User: The target is a transporter from Alphaproteobacteria, possibly just one domain of it.

Target sequence: MTRRVVILTPDPAGPEAAMRWPAVLDRNAAPLRALGYAVDHRPWTDAGDLTAADLVLPLLAWGYPKQPERWRDMVSGWKAASVRLANGPEVLRWNADKVYLGMLAERGAPVVPARYVDRVTPDEMAVAAAAFCTDKLVAKPRFSSGAWQTIRWSPGDPIDAGPTGAAIIQPFLPDIEAGGELSLLYFGGRFSHAIRKRPQPGDFRVQPEFDGIITRHEAAPDELAAAEAVLTAAGKPLLYARIDLVRHEGALLLIEMEAIEPDLYLEHDPAAGALFGQAVTERLG

Starting binder: MSRFERRFRREFRRVARELGIKNLEEFLERIYADLNEMGLSDEEFDKLLDRALSALIEEHEKRRR

Computed backbone of the complex, before any changes:
Amino acid sequence: MTRRVVILTPDPAGPEAAMRWPAVLDRNAAPLRALGYAVDHRPWTDAGDLTAADLVLPLLAWGYPKQPERWRDMVSGWKAASVRLANGPEVLRWNADKVYLGMLAERGAPVVPARYVDRVTPDEMAVAAAAFCTDKLVAKPRFSSGAWQTIRWSPGDPIDAGPTGAAIIQPFLPDIEAGGELSLLYFGGRFSHAIRKRPQPGDFRVQPEFDGIITRHEAAPDELAAAEAVLTAAGKPLLYARIDLVRHEGALLLIEMEAIEPDLYLEHDPAAGALFGQAVTERLG
Amino acid sequence: MSRFERRFRREFRRVARELGIKNLEEFLERIYADLNEMGLSDEEFDKLLDRALSALIEEHEKRRR
């Protein structure tokens, strides 16, 4: 009897439907299909009866941060119906709100410093600049993905293109421009592969797009140690997680831990998604 | 210069020196220039400095933990 996996995908009526999600779906499905699983997909906003699926993966549920109450309600409904979600409903609620970074820091993870505010105002930016002893900040929404409503700020800059609601304010780390961001992929708690994302040479982002140069990265021991400290602090069983790090003044700092809808970068995995497939197999039991 | 401003400047300098901030005095004056452009009353200005001082101390304590 063929085991059935359902991947959640964007709302066909939403702006994310025009993004390249079908190519990403095919890449994620390939290692599962190679193991003999049937892989289907449903919009996260209208997924129908998911109880017949042996496993449901929210990997392409793009757009949920713009509808946080809808996301909470849908996750609650899936939990109440005993849908076989991975990651589980507790993770899907917790990870959706960037306040999770503060919880990880309290538990000892090496997280980029952050202030959490109800609204970005000139007062809050001035206080953050003083607190972090820096004249360069980043502000982004608490519920967000990508560069949506994300701004860089120095004293005197406008804030009107930034977050309109609850937000997180962090020091801007110029090391991202110089060395890029690292993403370390874990499946079933096991390290799979890493990538580095850098800005294009001579191109500095001013729009909310993120077209970086992505290359395979050989994870160093201290990078693995930082990522595993994050996973330990999370203390949750995760079928998949992406740990996004920056090196700042020699130290590795967590930018984000993505456990809902990360790009898995399987096109950069030398094992072609083998550990992802293994984690799915283990979850299926 | 109010006693709130004097205390904030003292603590900011102490923390910034521990962090190795170059051009510390220029940076501090840029912060004050921005605050002065906000059009605050004296009372509002002192309250904002008090919030900024508390945030600075709190963040520095986290790093030393």
């Amino acid at each position: 009897m063929t085991r059935r996996v359902v991947i959640l995908t964007p709302d066909p009526a939403g702006p994310e439907a025009a993004m390249r999600w079908p190519a990403v779906l095919d890449r994620n499905a390939a290692p599962l299909r190679a193991l003999g699983y049937a892989v289907d997909h449903r919009p996260w906003t209208d997924a129908g009866d998911l109880t017949a699926a042996d496993l449901v993966l929210p990997l392409l549920a793009w757009g949920y941060p713009k509808q946080p109450e809808r996301w909470r309600d849908m996750v609650s409904g899936w939990k109440a119906a005993s849908v076989r979600l991975a990651n589980g409903p507790e993770v899907l609620r917790w990870n959706a709100d960037k306040v999770y970074l503060g919880m990880l820091a309290e538990r000892g993870a090496p997280v980029v410093p952050a202030r959490y505010v109800d609204r970005v105002t000139p007062d809050e930016m001035a206080v953050a600049a003083a607190a972090f002893c820096t004249d360069k900040l980043v502000a982004k929404p608490r519920f967000s993905s990508g560069a949506w409503q994300t701004i860089r700020w120095s004293p005197g800059d406008p804030i009107d293109a930034g977050p309109t609601g609850a937000a997180i304010i962090q020091p801007f780390l110029p090391d991202i421009e110089a060395g890029g961001e690292l993403s370390l992929l874990y499946f079933g708690g096991r390290f799979s592969h890493a990538i580095r994302k850098r800005p294009q040479p001579g191109d500095f982002r001013v729009q909310p797009e993120f077209d970086g140069i992505i290359t395979r990265h050989e994870a160093a021991p201290d990078e693995l140690a930082a990522a595993e400290a994050v996973l330990t602090a999370a203390g949750k069983p995760l079928l998949y997680a992406r740990i996004d790090l920056v090196r700042h003044e020699g130290a590795l700092l967590l930018i984000e831990m993505e456990a809902i809808e990360p790009d898995l970068y399987l096109e950069h995995d030398p094992a072609a998604g083998a550990l992802f497939g293994q984690a799915v197999t283990e979850r299926l039991g | 210069m109010s006693r709130f401003e004097r205390r904030f400047r003292r603590e900011f300098r102490r923390v910034a020196r521990e962090l190795g901030i170059k051009n510390l005095e220029e940076f501090l004056e840029r912060i004050y220039a921005d605050l002065n452009e906000m059009g605050l009353s004296d009372e509002e200005f002192d309250k904002l400095l008090d919030r900024a001082l508390s945030a600075l101390i709190e963040e520095h304590e986290k790093r030393r933990r």

Model: Every structure and binding effect discussed here is a computational prediction, not a measurement.

User: What do the binder edits F12R and F27R do?

Model: This variant is expected to be a much weaker binder. In the parent, F12 rests on target C133, and F27 on target C133, T134 and D135. With arginines there, no reliable pose emerges, perhaps because charge suits the patch around C133 poorly.

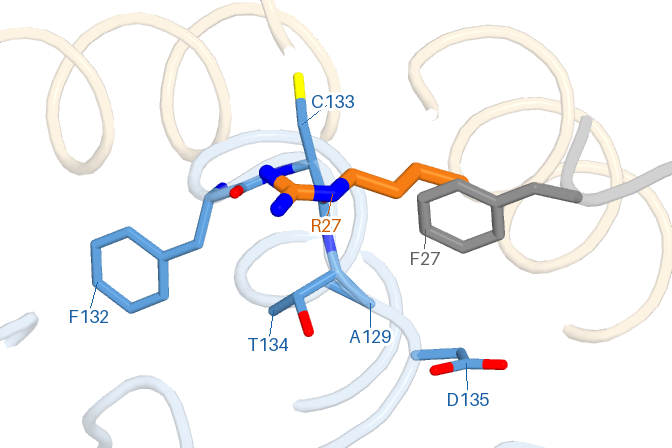
F27R near target C133, T134 and D135, overlaid on the parent's pose, with the old side chain gray, the new one orange and target residues blue. Only one of the repeated predictions is pictured each time, with dashes for its possible hydrogen bonds; only those that persist from model to model count as bonds in the text.

User: And N23R with D34S?

Model: They are expected to enhance affinity, and this variant becomes the parent. Loop position 23 has no steady contact either way. D34 lay against target P155 and hydrogen-bonded to the G156 backbone, whereas serine only grazes G156. These contacts don't explain the gain.

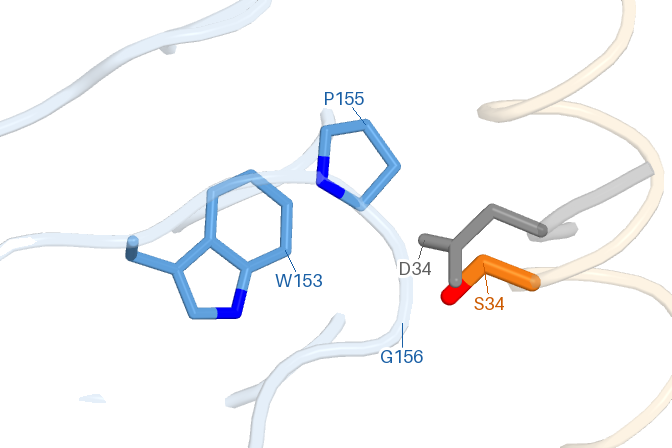
D34S beside target W153, P155 and G156.

User: What about S54D and L56R?

Model: A large drop in affinity is expected. Position 54 stays off the target. L56 only brushed target A130, A131 and C133, while arginine presses on all three and hydrogen-bonds to the A131 backbone. Placing a charge against these nonpolar residues may cost more than it returns.

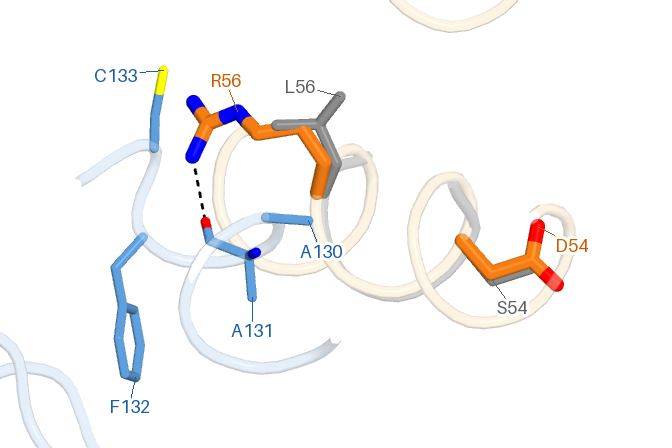
L56R and S54D, with target A130 through C133.

User: Suppose L56R comes with R63A instead?

Model: That is expected to reduce affinity. R56 again bonds to the target's A131 backbone, while A63 loses a light touch on target F132. Binder R51 also loses a salt bridge to target D123. L56R is common to both losses, though never tested alone.

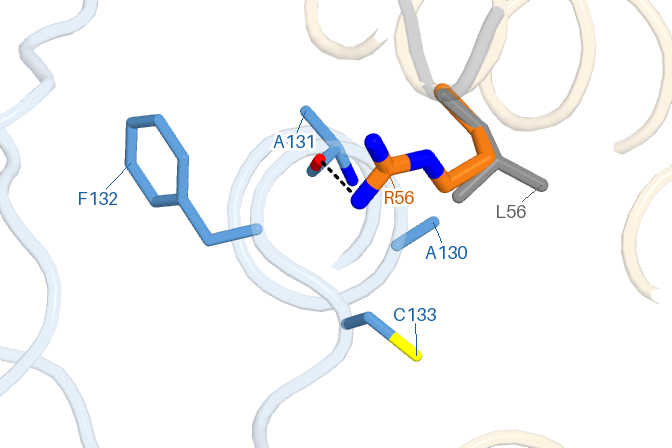
L56R beside target A130 through C133.

User: How do R30E and E59K fare?

Model: The variant is expected to bind far more weakly, with no dependable pose. R30 formed a salt bridge with target D135, which glutamate would probably repel. E59 lay against target A131 and F132, so its charge reversal may contribute too.

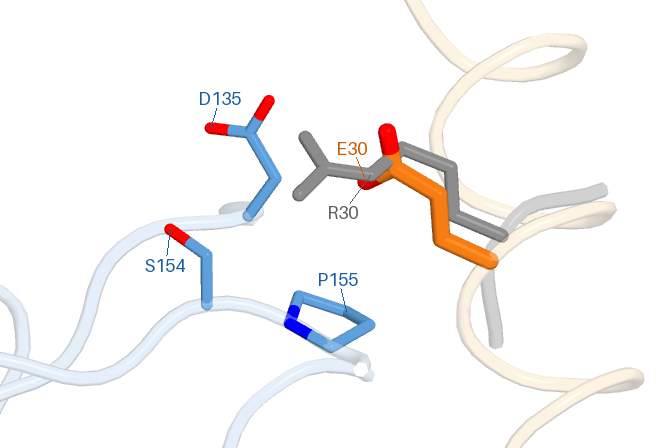
R30E near target D135, S154 and P155.

User: What happens with F27L and A52M?

Model: This is expected to be a much stronger binder, and it becomes the parent. Leucine keeps the contacts F27 had with target T134 and D135 and adds C133, which binder L19 now meets too. Methionine packs against target V127 and A130, which alanine hardly reached. Both edits plausibly improve the nonpolar fit.

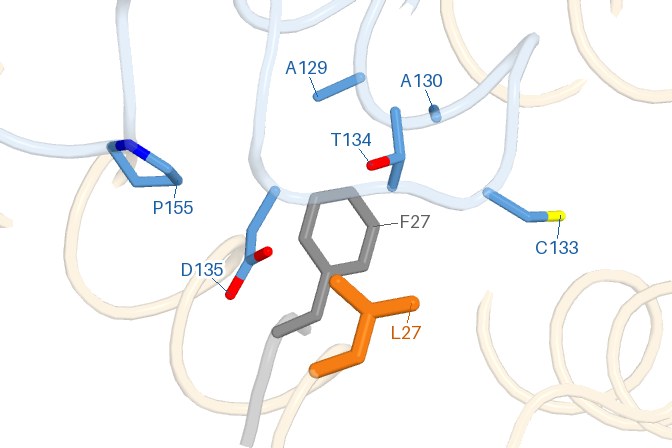
F27L among target A129, A130, C133, T134, D135 and P155.

User: And F12I with L56Y?

Model: Affinity is expected to fall sharply. Isoleucine loses the contact F12 had with target C133. Tyrosine settles against target A130 and C133, but binder F8 and L19 lose their hold on those residues, suggesting that it displaces the binder's first helix.

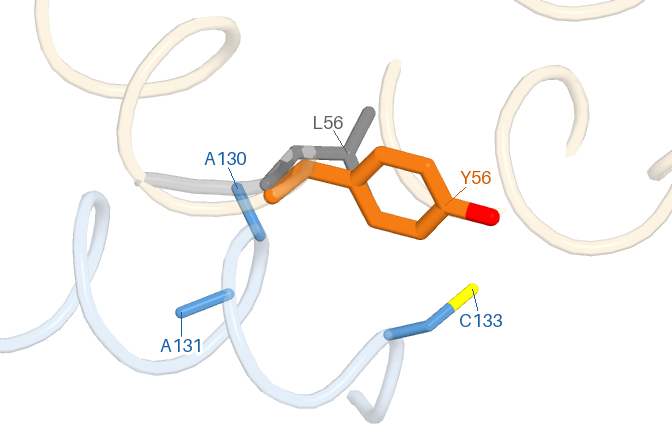
L56Y beside target A130, A131 and C133.

User: What do L40A and M52V do?

Model: They are expected to reduce affinity greatly. Loop position 40 has no steady target contact before or after. Valine keeps target V127 but loses A130, probably for lack of reach, and binder L48 comes off target D123.

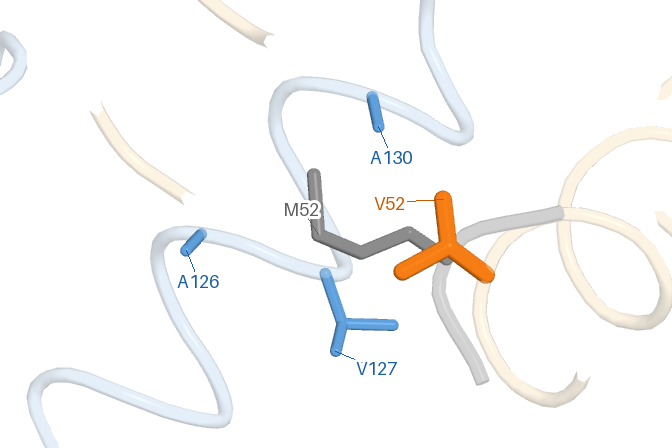
M52V facing target A126, V127 and A130.

User: How about F8L and M52F?

Model: A much weaker binder is expected. Leucine gives up the contact F8 made with target A130. F52 adds target A126 to V127 and A130, yet binder F12 and L19 leave target C133. The rigid ring may fit less well than flexible methionine, though F8L could be responsible.

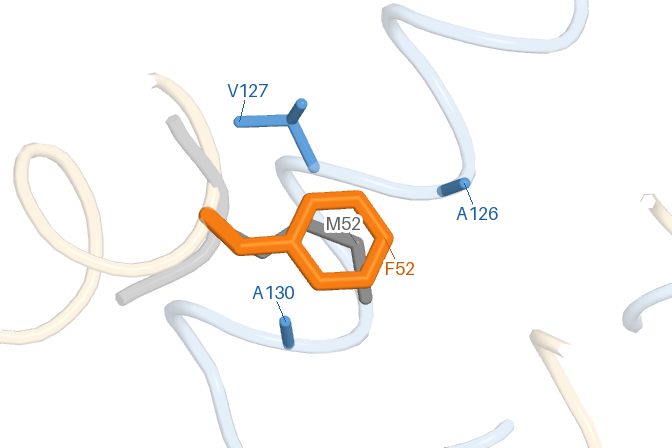
M52F facing target A126, V127 and A130.

User: And I21T with L27F?

Model: The pair is expected to reduce affinity. I21 sat against target C133, which the smaller, polar threonine only skims. F27 touches the same target residues as leucine, C133 through D135, so contacts alone don't show whether restoring the ring matters.

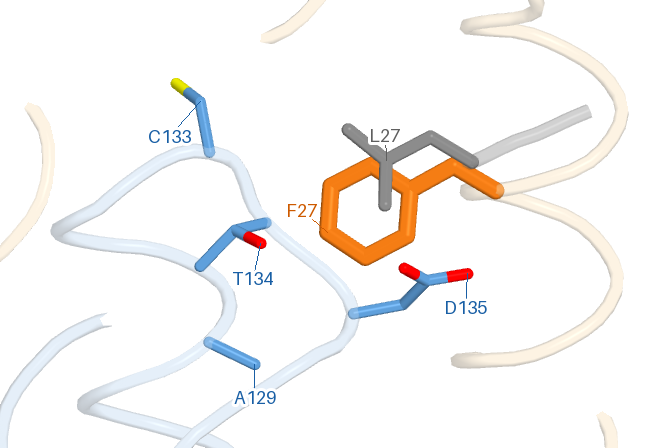
L27F beside target A129, C133, T134 and D135.

User: What about V15P and R51I?

Model: Expect a far weaker binder, with no trustworthy pose. V15 only grazed target C133, but proline probably disrupts the first helix. R51, although near the like-charged target R115, paired with target E124 and lay on V127. Isoleucine cannot form that salt bridge.

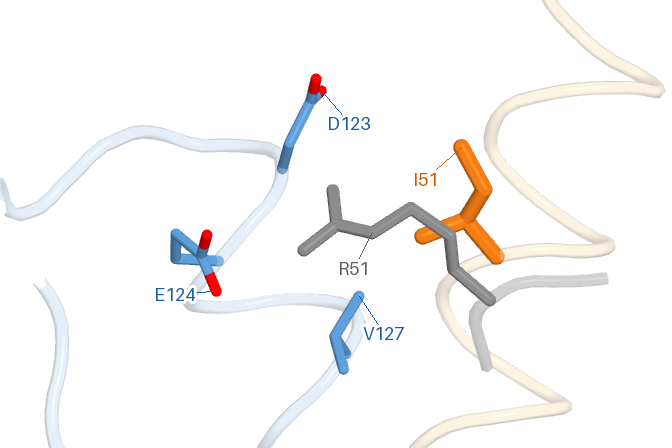
R51I near target D123, E124 and V127, overlaid on the parent's pose.

User: How do L35M and R63M fare?

Model: They are expected to cut affinity substantially. L35 lightly touched target A126, and R63 target A131 and F132, but neither methionine holds a contact. Binder F12 and L19 also leave target C133, so an indirect shift in packing may be the cost.

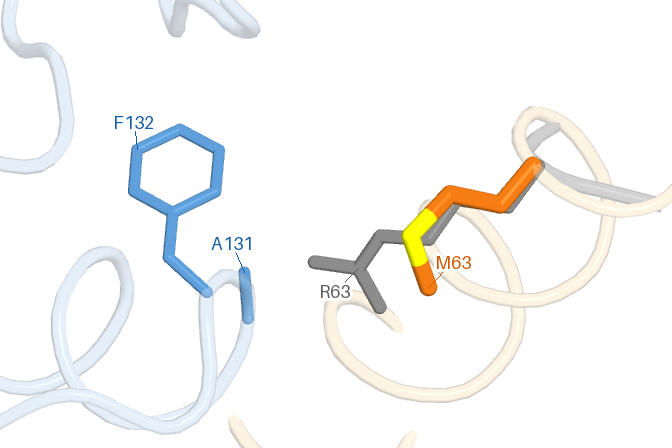
R63M near target A131 and F132.

User: And M38W with R51A?

Model: This variant is expected to be much weaker, and its pose is unresolved. M38 fitted against target P122 and D123, where tryptophan may be too bulky. Alanine removes the R51 salt bridge to target E124 and is probably too short to reach V127.

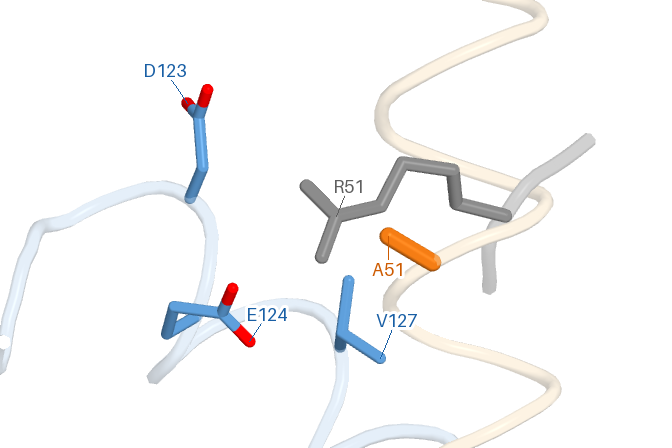
R51A near target D123, E124 and V127, overlaid on the parent's pose.

User: What do I31W and M38F do?

Model: Affinity is expected to stay about the same, so the parent is kept. I31 hardly met target A129, whereas tryptophan covers A129, A130 and C133 and hydrogen-bonds to the T134 backbone. F38 keeps target P122 but drops D123, and binder F12 and L19 leave C133. Gains and losses may cancel.

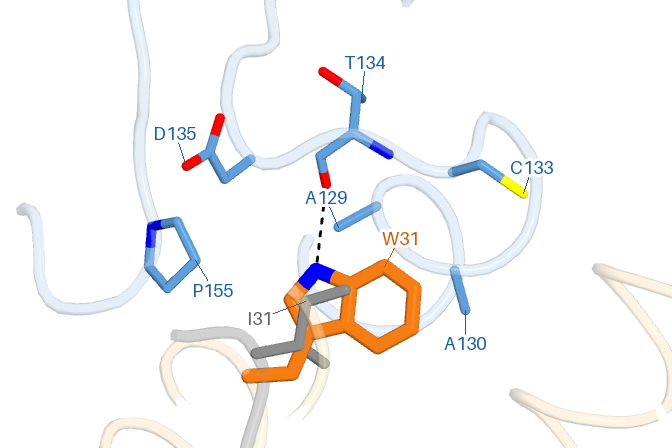
I31W among target A129, A130, C133, T134, D135 and P155.

User: What about I21F and E59F?

Model: A far weaker binder is expected. F21 only brushes target C133, where isoleucine fitted closely. F59 keeps target A131 and F132 and adds P113. That extra contact apparently cannot offset the looser fit at 21 or the lost charge at 59.

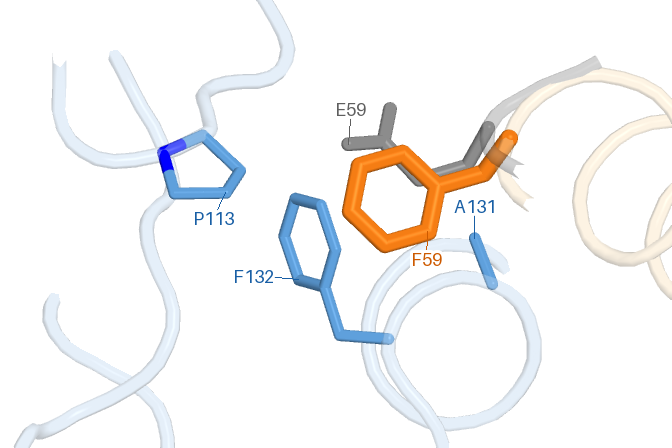
E59F beside target P113, A131 and F132.

User: And R51I with R63Q?

Model: They are expected to reduce affinity severely, leaving no credible pose. R63 only grazed target A131 and F132, so losing the R51 salt bridge to target E124 is the likelier cause, consistent with the other variants lacking R51.

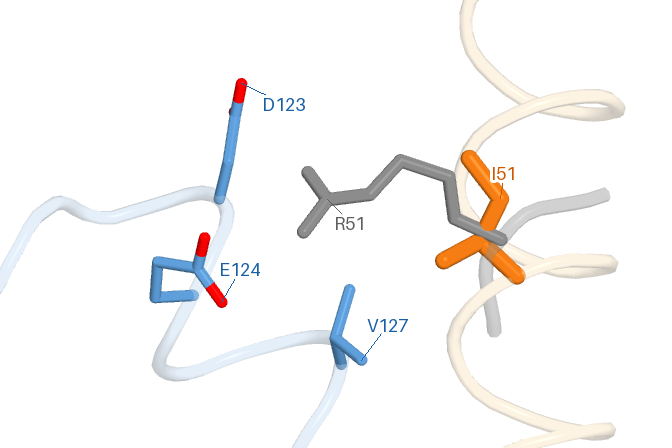
R51I against target D123, E124 and V127, overlaid on the parent's pose.

User: How about M38E and M52N?

Model: This is expected to be a much weaker binder, without a settled pose. Glutamate would put a negative charge beside target D123, where M38 packed. Asparagine is shorter and more polar than M52, likely a poor match for target V127 and A130.

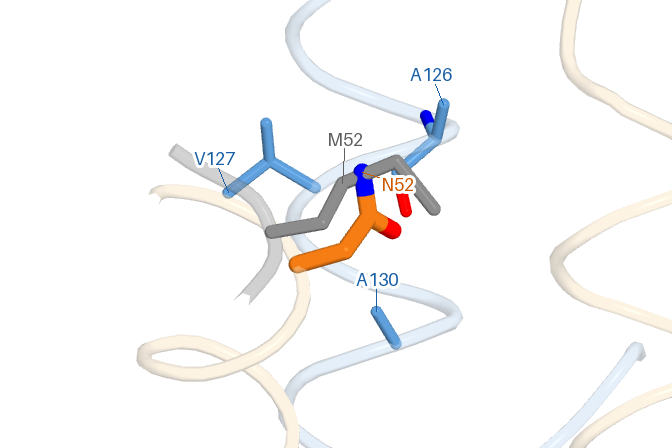
M52N near target A126, V127 and A130, overlaid on the parent's pose.

User: Which design comes out best, and what does this target want?

Model: The best carries N23R, F27L, D34S and A52M, and is expected to be a much stronger binder than the start.

Its sequence: MSRFERRFRREFRRVARELGIKRLEELLERIYASLNEMGLSDEEFDKLLDRMLSALIEEHEKRRR

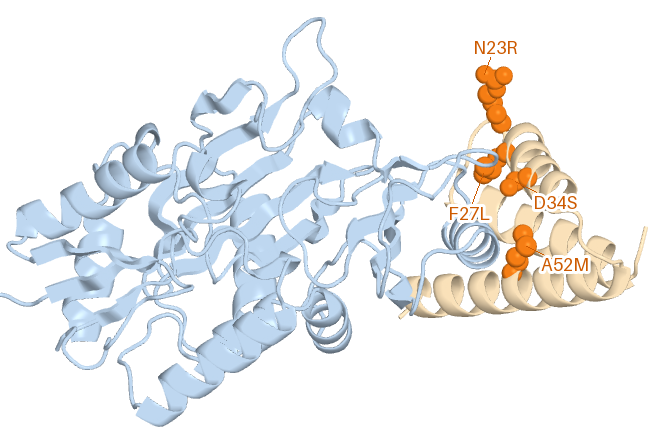
The final complex, with the target pale blue, the binder pale orange and the side chains changed from the start as orange spheres.

The predictions favor nonpolar cover for the target's helix around V127 and A130 and the loop that follows. On the binder, that means F8 on target A130, with F12, L19, I21 and L27 gathered around target C133. Long, flexible methionine is favored at 52, across target V127 and A130, while M38 and L48 meet the target near D123.

Around this patch, they favor binder arginines at 30 and 51, paired with target D135 and E124, along with S34 against target P155 and E59 against target A131 and F132.

Since edits came in pairs, individual effects remain inferences. Still, the predictions argue against new charges in the nonpolar patch, acids facing target acids, proline within a helix, removing R51, and arginine or tyrosine at 56. Bulkier side chains that add contacts bring no expected benefit when they displace those already around target C133.